Biochemist: What is the starting design, and how does it sit on its target?

The target, a DUF4157 domain-containing protein from a Bacteroidales bacterium: MPCGKKRIYFEGVRVFVWNFGMFKKGAAMAVPRIGIFVGKNGISDQDLLKHEFGHILQYKKWGARKFWFKIAFVSVKSFRKEKKSASFRHYNTWTEWSANRLAYNYFNKPNDWNFRDYPILPKSFGKMSVPKFEKCPLLFVKKWIDC

The starting design, a 64-residue minibinder: FHFRGADDPRSARRALRALIRAVRRADGLSPRTRRLIERGLALPFRELLGDDDEEFARALAELD

Computed backbone of the complex, before any changes:
Amino acid sequence: MPCGKKRIYFEGVRVFVWNFGMFKKGAAMAVPRIGIFVGKNGISDQDLLKHEFGHILQYKKWGARKFWFKIAFVSVKSFRKEKKSASFRHYNTWTEWSANRLAYNYFNKPNDWNFRDYPILPKSFGKMSVPKFEKCPLLFVKKWIDC
Amino acid sequence: FHFRGADDPRSARRALRALIRAVRRADGLSPRTRRLIERGLALPFRELLGDDDEEFARALAELD
């Protein structure tokens, strides 16, 4: 029997509880092939865990190169924009609502899904958040929207 | 991805180092896959902190 910390899993993905730095402040991150990283308050937040699991679904669907160099990169730029603008919502960015949409479908379209806080399309929160052409080719965005 | 609190460069650098250690400790990864994840993590964090952070760039080079 292990005498140490209990390991936590969400849909077979290991969840790391890191109660320091940005994770203590509520940060969460998915690292496909490794796990989902959250702070202490994140382990009980099922909506947050489903969102981050959606990023793992993106990795499985589009592969490591598109995940790291298209999706993760755009996600970080989106967050920086949210910090600078009170009217901008990070989850209105295509990388974020795409993760929500994949998770929503994976969990069999739950009736209690929080579309307000976890949109599966940008229209529920205003203008569609389409990445600039240089950062994410328009064809890639159209493919995700049509999913 | 939810980067609350990552606007502090030292907090973001600490998070990256912790994530890289987790990748290096993970079982069942080929060396190629491990390196791809490490490089994949480095790119978003470099963007998060900005390109002109000499301290971040030096620390990242030491990880490579």

Structural biologist: Every structure and outcome here is computed, with no assay behind it. The binder's opening loop places F1 among the target's M29, A30, H55, F67 and A72. Its first helix lies along target W18, F20, M22 and F37, and its second runs past W68, F69, V76 and R80.

Biochemist: Does L19Q make this a better or a worse binder?

Structural biologist: A far worse one, by prediction. Binder L19 rests against the target's W18 and F37, whereas with glutamine no reliable bound arrangement emerges. A polar amide probably sheds its water for little return between those aromatic rings.

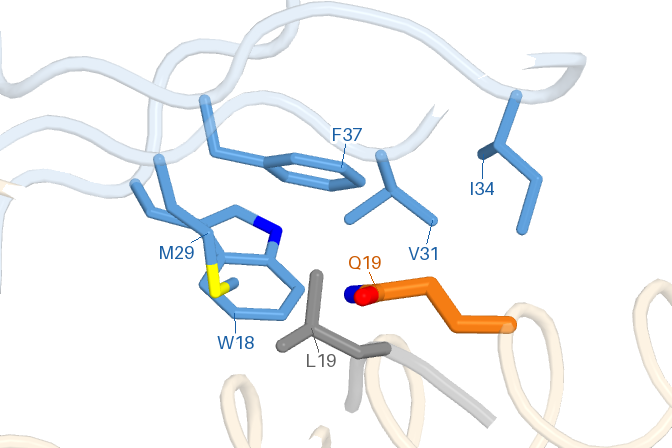
L19Q near target W18, M29 and F37, with the old side chain gray, the new one orange and target residues blue. The close-ups each come from a single predicted structure, whose polar contacts are dashed; the text follows the consensus of the predictions, so the two can differ.

Biochemist: Suppose someone swaps in R4E. Is that an upgrade?

Structural biologist: Yes, a predicted upgrade. In the binder's opening loop, arginine lies against target K25 and G26. Glutamate keeps only G26, while binder A6 reaches target M22. No salt bridge appears, so I infer that removing a positive charge beside K25 helps. R4E enters the parent sequence, the best design so far, against which each variant is judged.

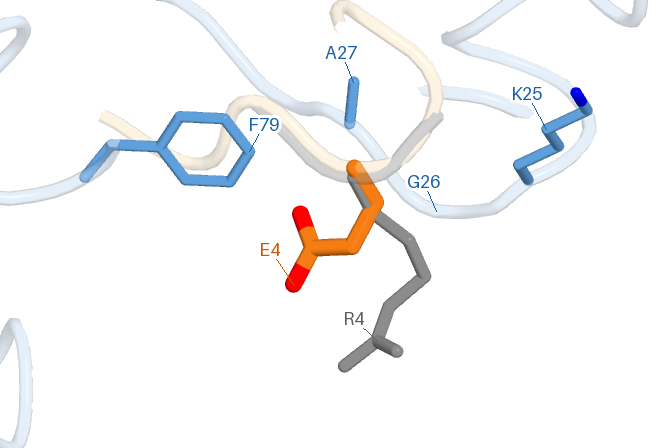
R4E beside target K25, G26 and F79.

Biochemist: After F1D, does the binder hold the target more or less avidly?

Structural biologist: Far less avidly, the prediction suggests. Binder F1 fills a pocket lined by target M29, A30, H55, F67, A72 and S75, while its backbone hydrogen-bonds to H51, E52, H55, H90 and E96. With aspartate, the binder finds no dependable placement. A short, charged group presumably cannot replace the ring.

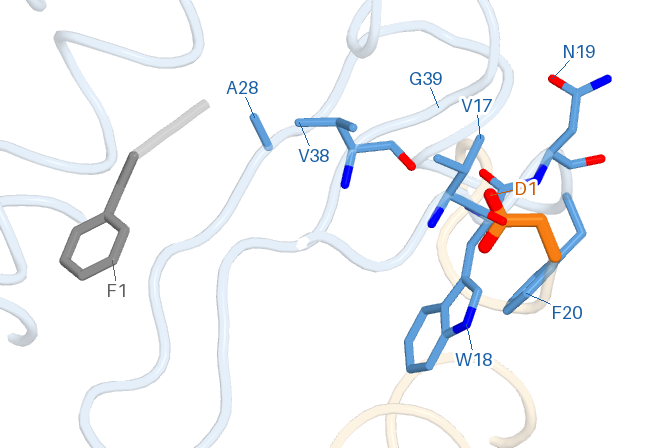
F1D, laid onto the earlier design's pose, with target W18, F20 and A28.

Biochemist: What does F1I do to complex formation?

Structural biologist: It is predicted to be strongly disfavoured. Isoleucine still touches target M29 and A72, but loses the rest of the pocket lining and the backbone bonds to H51, H90 and E96. Hydrophobicity alone seems insufficient, perhaps because a branched side chain seats the binder's terminus differently from a flat ring.

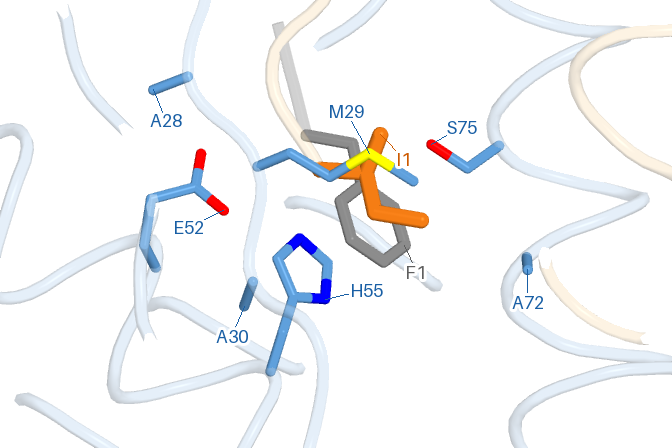
F1I among target M29, E52, H55 and A72.

Biochemist: Is it a better or a worse binder with F1H?

Structural biologist: Worse, as modelled. Histidine preserves the backbone bonds, touches target M29, H55 and F67, and hydrogen-bonds to H55 and the A30 backbone. However, it gives up A72 and S75. The smaller, polar ring apparently fills the pocket less well, and its new bonds don't compensate.

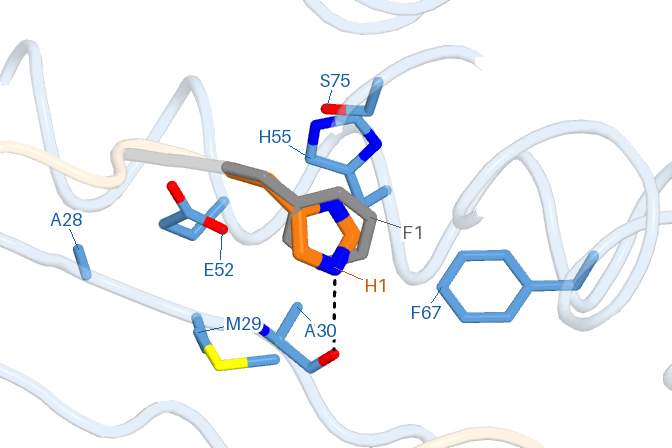
F1H among target M29, A30, H55 and F67.

Biochemist: Would S11D be an upgrade for binding?

Structural biologist: Yes, it is expected to be. Serine, in the binder's first helix, touches target G21. Aspartate keeps that contact and forms a salt bridge with target K25, while binder E4 gains target F79. Pairing with the lysine is the likely benefit, and S11D joins R4E in the parent sequence.

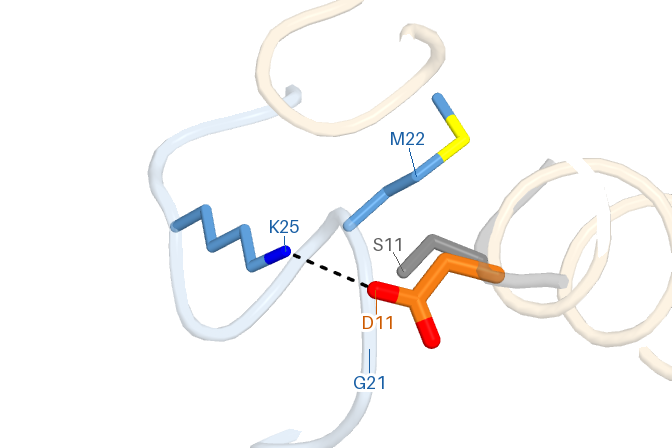
S11D beside target G21, M22 and K25.

Biochemist: Does it bind more or less avidly after F1Y?

Structural biologist: Less avidly, by prediction. Tyrosine retains the backbone bonds and most of the pocket contacts, and adds a hydrogen bond to the target's A30 backbone. Like histidine, it loses A72 and S75. The hydroxyl may shift the ring away from that wall.

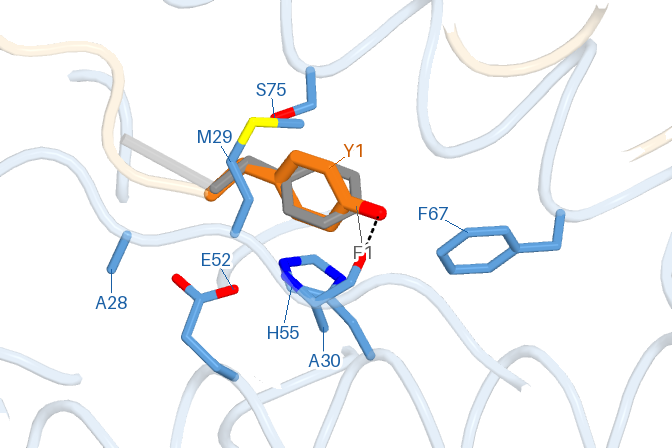
F1Y among target M29, A30, F67 and S75.

Biochemist: How does the reversal E4R affect complex formation?

Structural biologist: It is predicted to be disfavoured. Binder E4 now touches target K25, G26 and F79, whereas arginine keeps only G26, and binder A6 leaves target M22. This agrees with the earlier change in suggesting that acid suits the neighbourhood of K25 better than base.

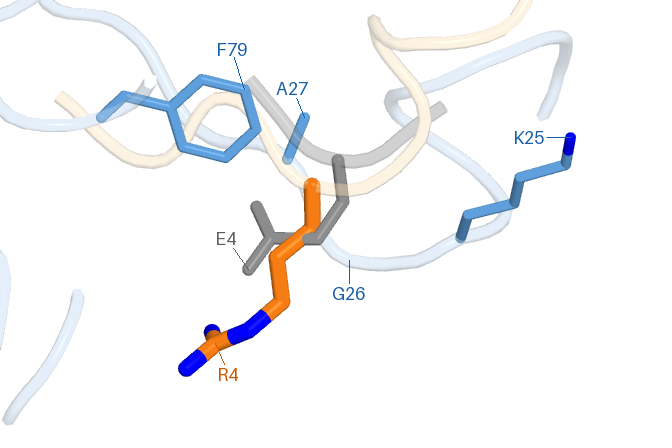
E4R beside target K25, G26 and F79.

Biochemist: Can you assess whether F45V gives a better or a worse binder?

Structural biologist: A worse binder, computationally. F45 extends from the binder's second helix to target M22 and M29, whose flexible side chains mould well around an aromatic ring. Valine makes no lasting contact with the target, probably because it is too short.

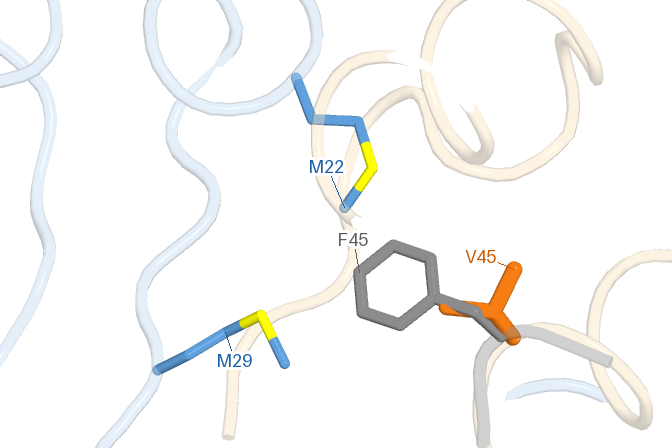
F45V facing target M22 and M29.

Biochemist: Suppose A18P goes in. An upgrade?

Structural biologist: No, a large predicted downgrade. Proline touches target W18 and F20 just as alanine does, but it lacks the amide hydrogen needed within the binder's first helix. The resulting strain may spread, since binder F1, H2 and F3 lose target A30, Y91 and M29 respectively.

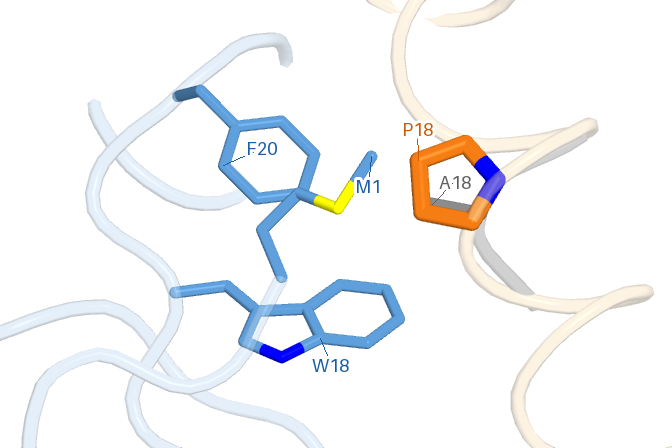
A18P against target W18 and F20.

Biochemist: And after P44K, is binding more or less avid?

Structural biologist: Less avid, it seems from the prediction. Proline and lysine both reach target V76 from the binder's second helix, but in the variant binder H2 loses target Y91 and binder E4 loses F79. The local contacts explain little, though a charge may be unwelcome on this hydrophobic patch.

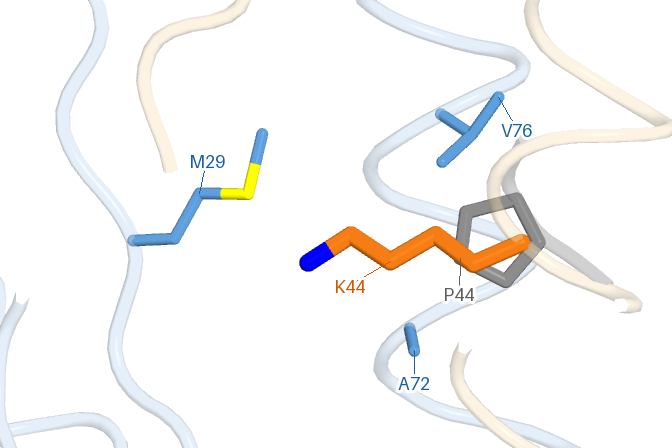
P44K near target M29, A72 and V76.

Biochemist: What is the outlook for complex formation with F1N?

Structural biologist: Strongly disfavoured, as computed. Asparagine keeps most of the backbone bonds and adds a bond to the target's A30 backbone, but of the pocket walls it rests only against H55. Hydrogen bonds apparently cannot make up for the missing hydrophobic bulk.

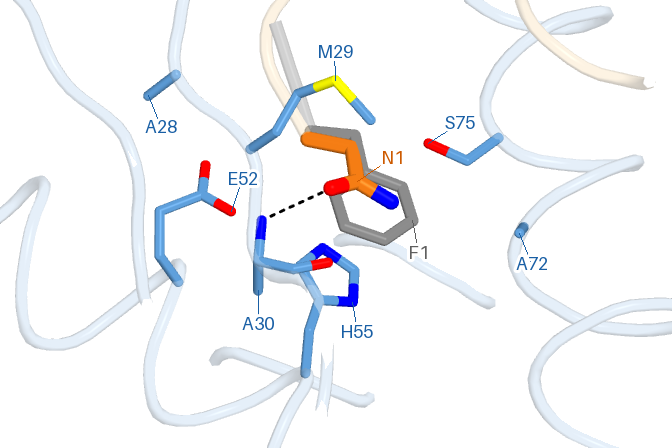
F1N among target M29, A30 and H55.

Biochemist: Do R32Y and G40W together make a better or a worse binder?

Structural biologist: A worse one is predicted. Both lie in the binder's second helix. Tyrosine removes the like-charge pairing of R32 with target R65 but finds no stable contact. Tryptophan lies against target A64, W68 and F69, where glycine only grazes W68. That sounds attractive, yet binder H2 loses target Y91 and binder E4 loses F79. Neither change can be blamed individually.

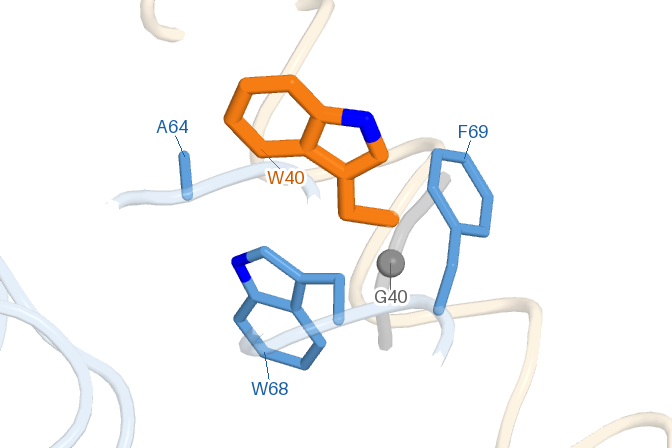
G40W beside target A64, W68 and F69.

Biochemist: Would F1D be an upgrade in the current parent sequence?

Structural biologist: No, again a large predicted downgrade. The phenylalanine's pocket contacts give way to no trustworthy complex, even with D11 in the binder. Burying an acid near target E52 and E96 is probably costly in either background.

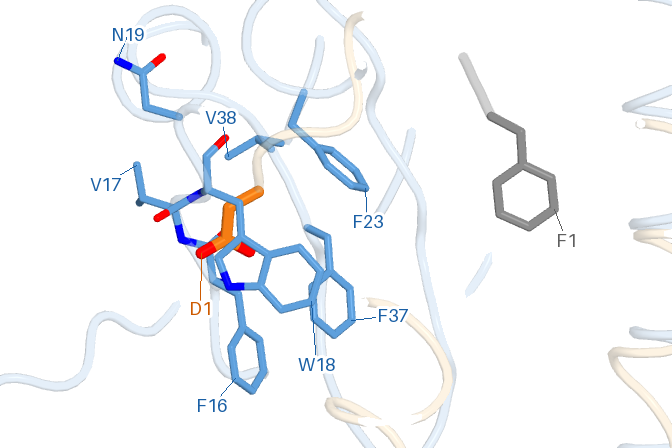
F1D, laid onto the earlier design's pose, with target W18, F23 and F37.

Biochemist: With F45G, does it bind more or less avidly?

Structural biologist: Far less avidly, as modelled. Like valine, glycine loses target M22 and M29, but the penalty is greater. Removing the whole side chain plausibly leaves a larger gap and also loosens the binder's helix.

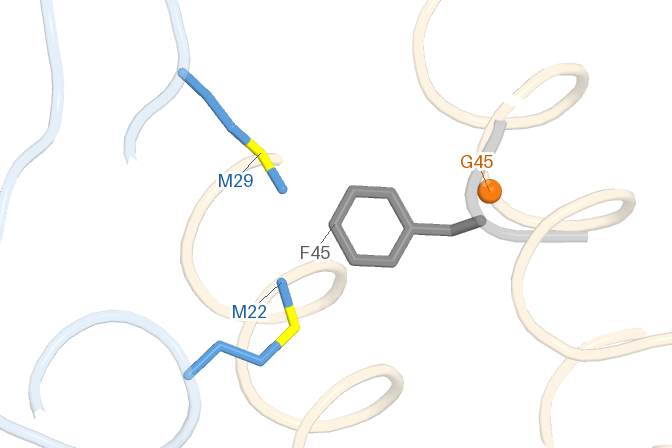
F45G facing target M22 and M29.

Biochemist: What do you expect D11V to do to complex formation?

Structural biologist: It is predicted to be strongly disfavoured. Valine keeps target G21 and adds M22, but the salt bridge to K25 disappears, and binder E4 and A6 lose their hold on target G26, F79 and M22. I infer that the aspartate helps position the neighbouring binder loop.

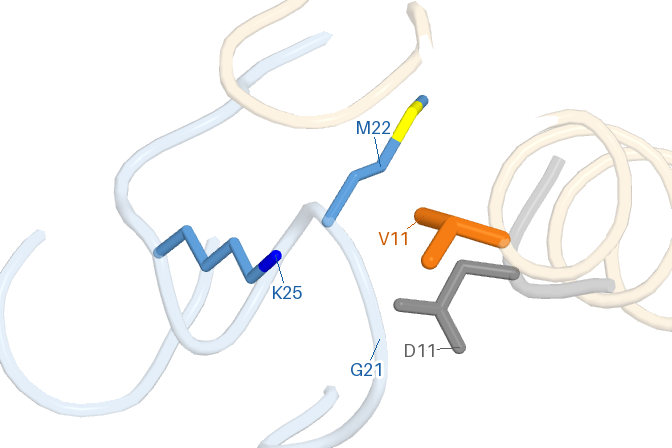
D11V beside target G21, M22 and K25.

Biochemist: Is L29D a better or a worse binder?

Structural biologist: Worse, by prediction. L29, in the loop between the binder's helices, leans on target R33. Aspartate keeps that contact and adds a salt bridge, yet binder H2 loses target Y91 and binder E4 loses F79. The contacts give no clear cause, though leucine may help hold the binder's own fold together.

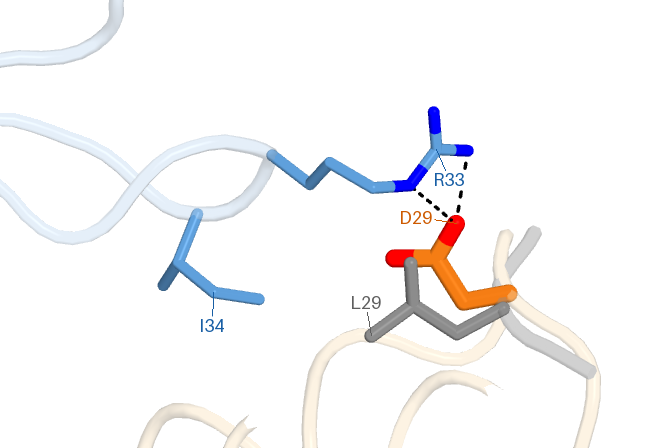
L29D beside target R33 and I34.

Biochemist: Suppose someone swaps in E47I. Is that an upgrade?

Structural biologist: No, the prediction is more of a wash. Binder E47, in the second helix, touches target V76 and forms salt bridges with K77 and R80. Isoleucine gives up those bridges but keeps V76 and gains F73. Hydrophobic contact seems to offset the lost charge pairing, and the parent sequence keeps E47.

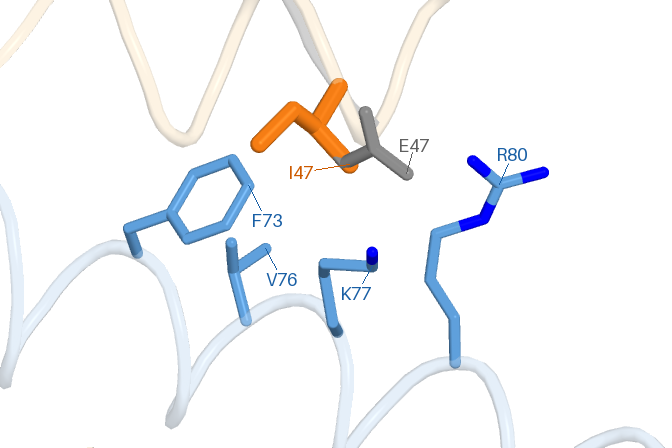
E47I among target F73, V76, K77 and R80.

Biochemist: After A18S and P44V together, does it bind more or less avidly?

Structural biologist: More avidly, the prediction indicates. Serine keeps alanine's contacts with target W18 and F20. Valine extends proline's contact with target V76 to W68 and A72, and binder E47 gains F73. Broader hydrophobic coverage is a plausible reason, but no variant separates the two changes. Both enter the parent sequence.

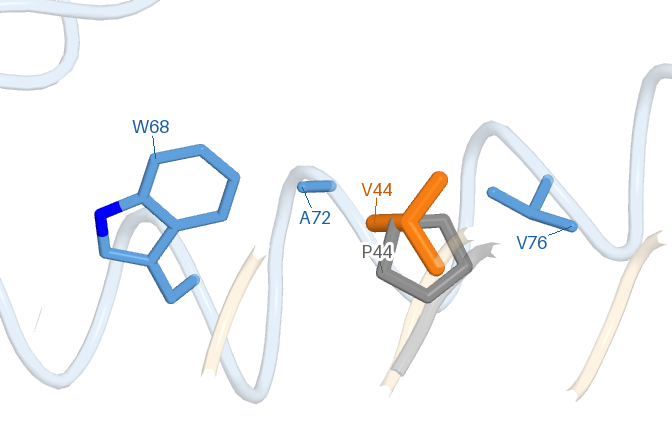
P44V against target W68, A72 and V76.

Biochemist: Which design comes out best overall?

Structural biologist: The one carrying R4E, S11D, A18S and P44V, which is predicted to bind far better than the starting design, with a confidently modelled interface.

Its sequence: FHFEGADDPRDARRALRSLIRAVRRADGLSPRTRRLIERGLALVFRELLGDDDEEFARALAELD

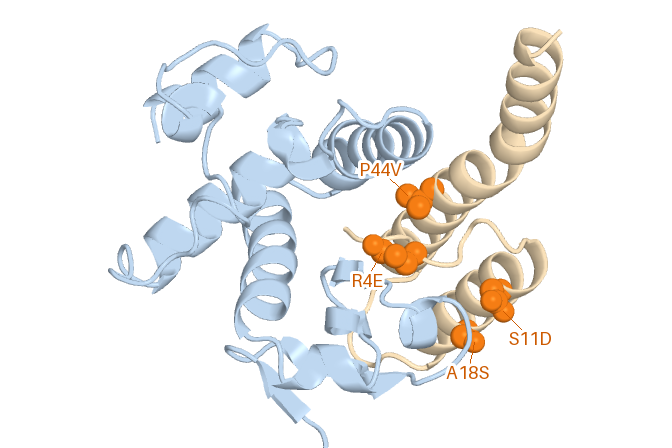
The whole final complex, with the target pale blue, the binder pale orange and side chains that differ from the start as orange spheres.

Biochemist: So what does this target want from a binder?

Structural biologist: The predictions favour phenylalanine at binder position 1, its ring in the pocket by target M29, F67 and A72 and its backbone bonded to the surrounding histidines and glutamates. Every replacement tried falls short, with other rings costing least. They also favour leucine at 19 against target W18 and F37, a large hydrophobic side chain at 45 against M22 and M29, and acids at 4 and 11 near K25. Serine at 18 and valine at 44 are favoured as a pair, while 47 accepts glutamate or isoleucine.

They argue against a polar side chain at 19, a small one at 45, proline at 18, valine at 11, and positive charge at 4 or 44. Extra contacts alone are a poor guide, since a new salt bridge at 29 and broader packing at 40 both appear in variants with weaker predicted binding.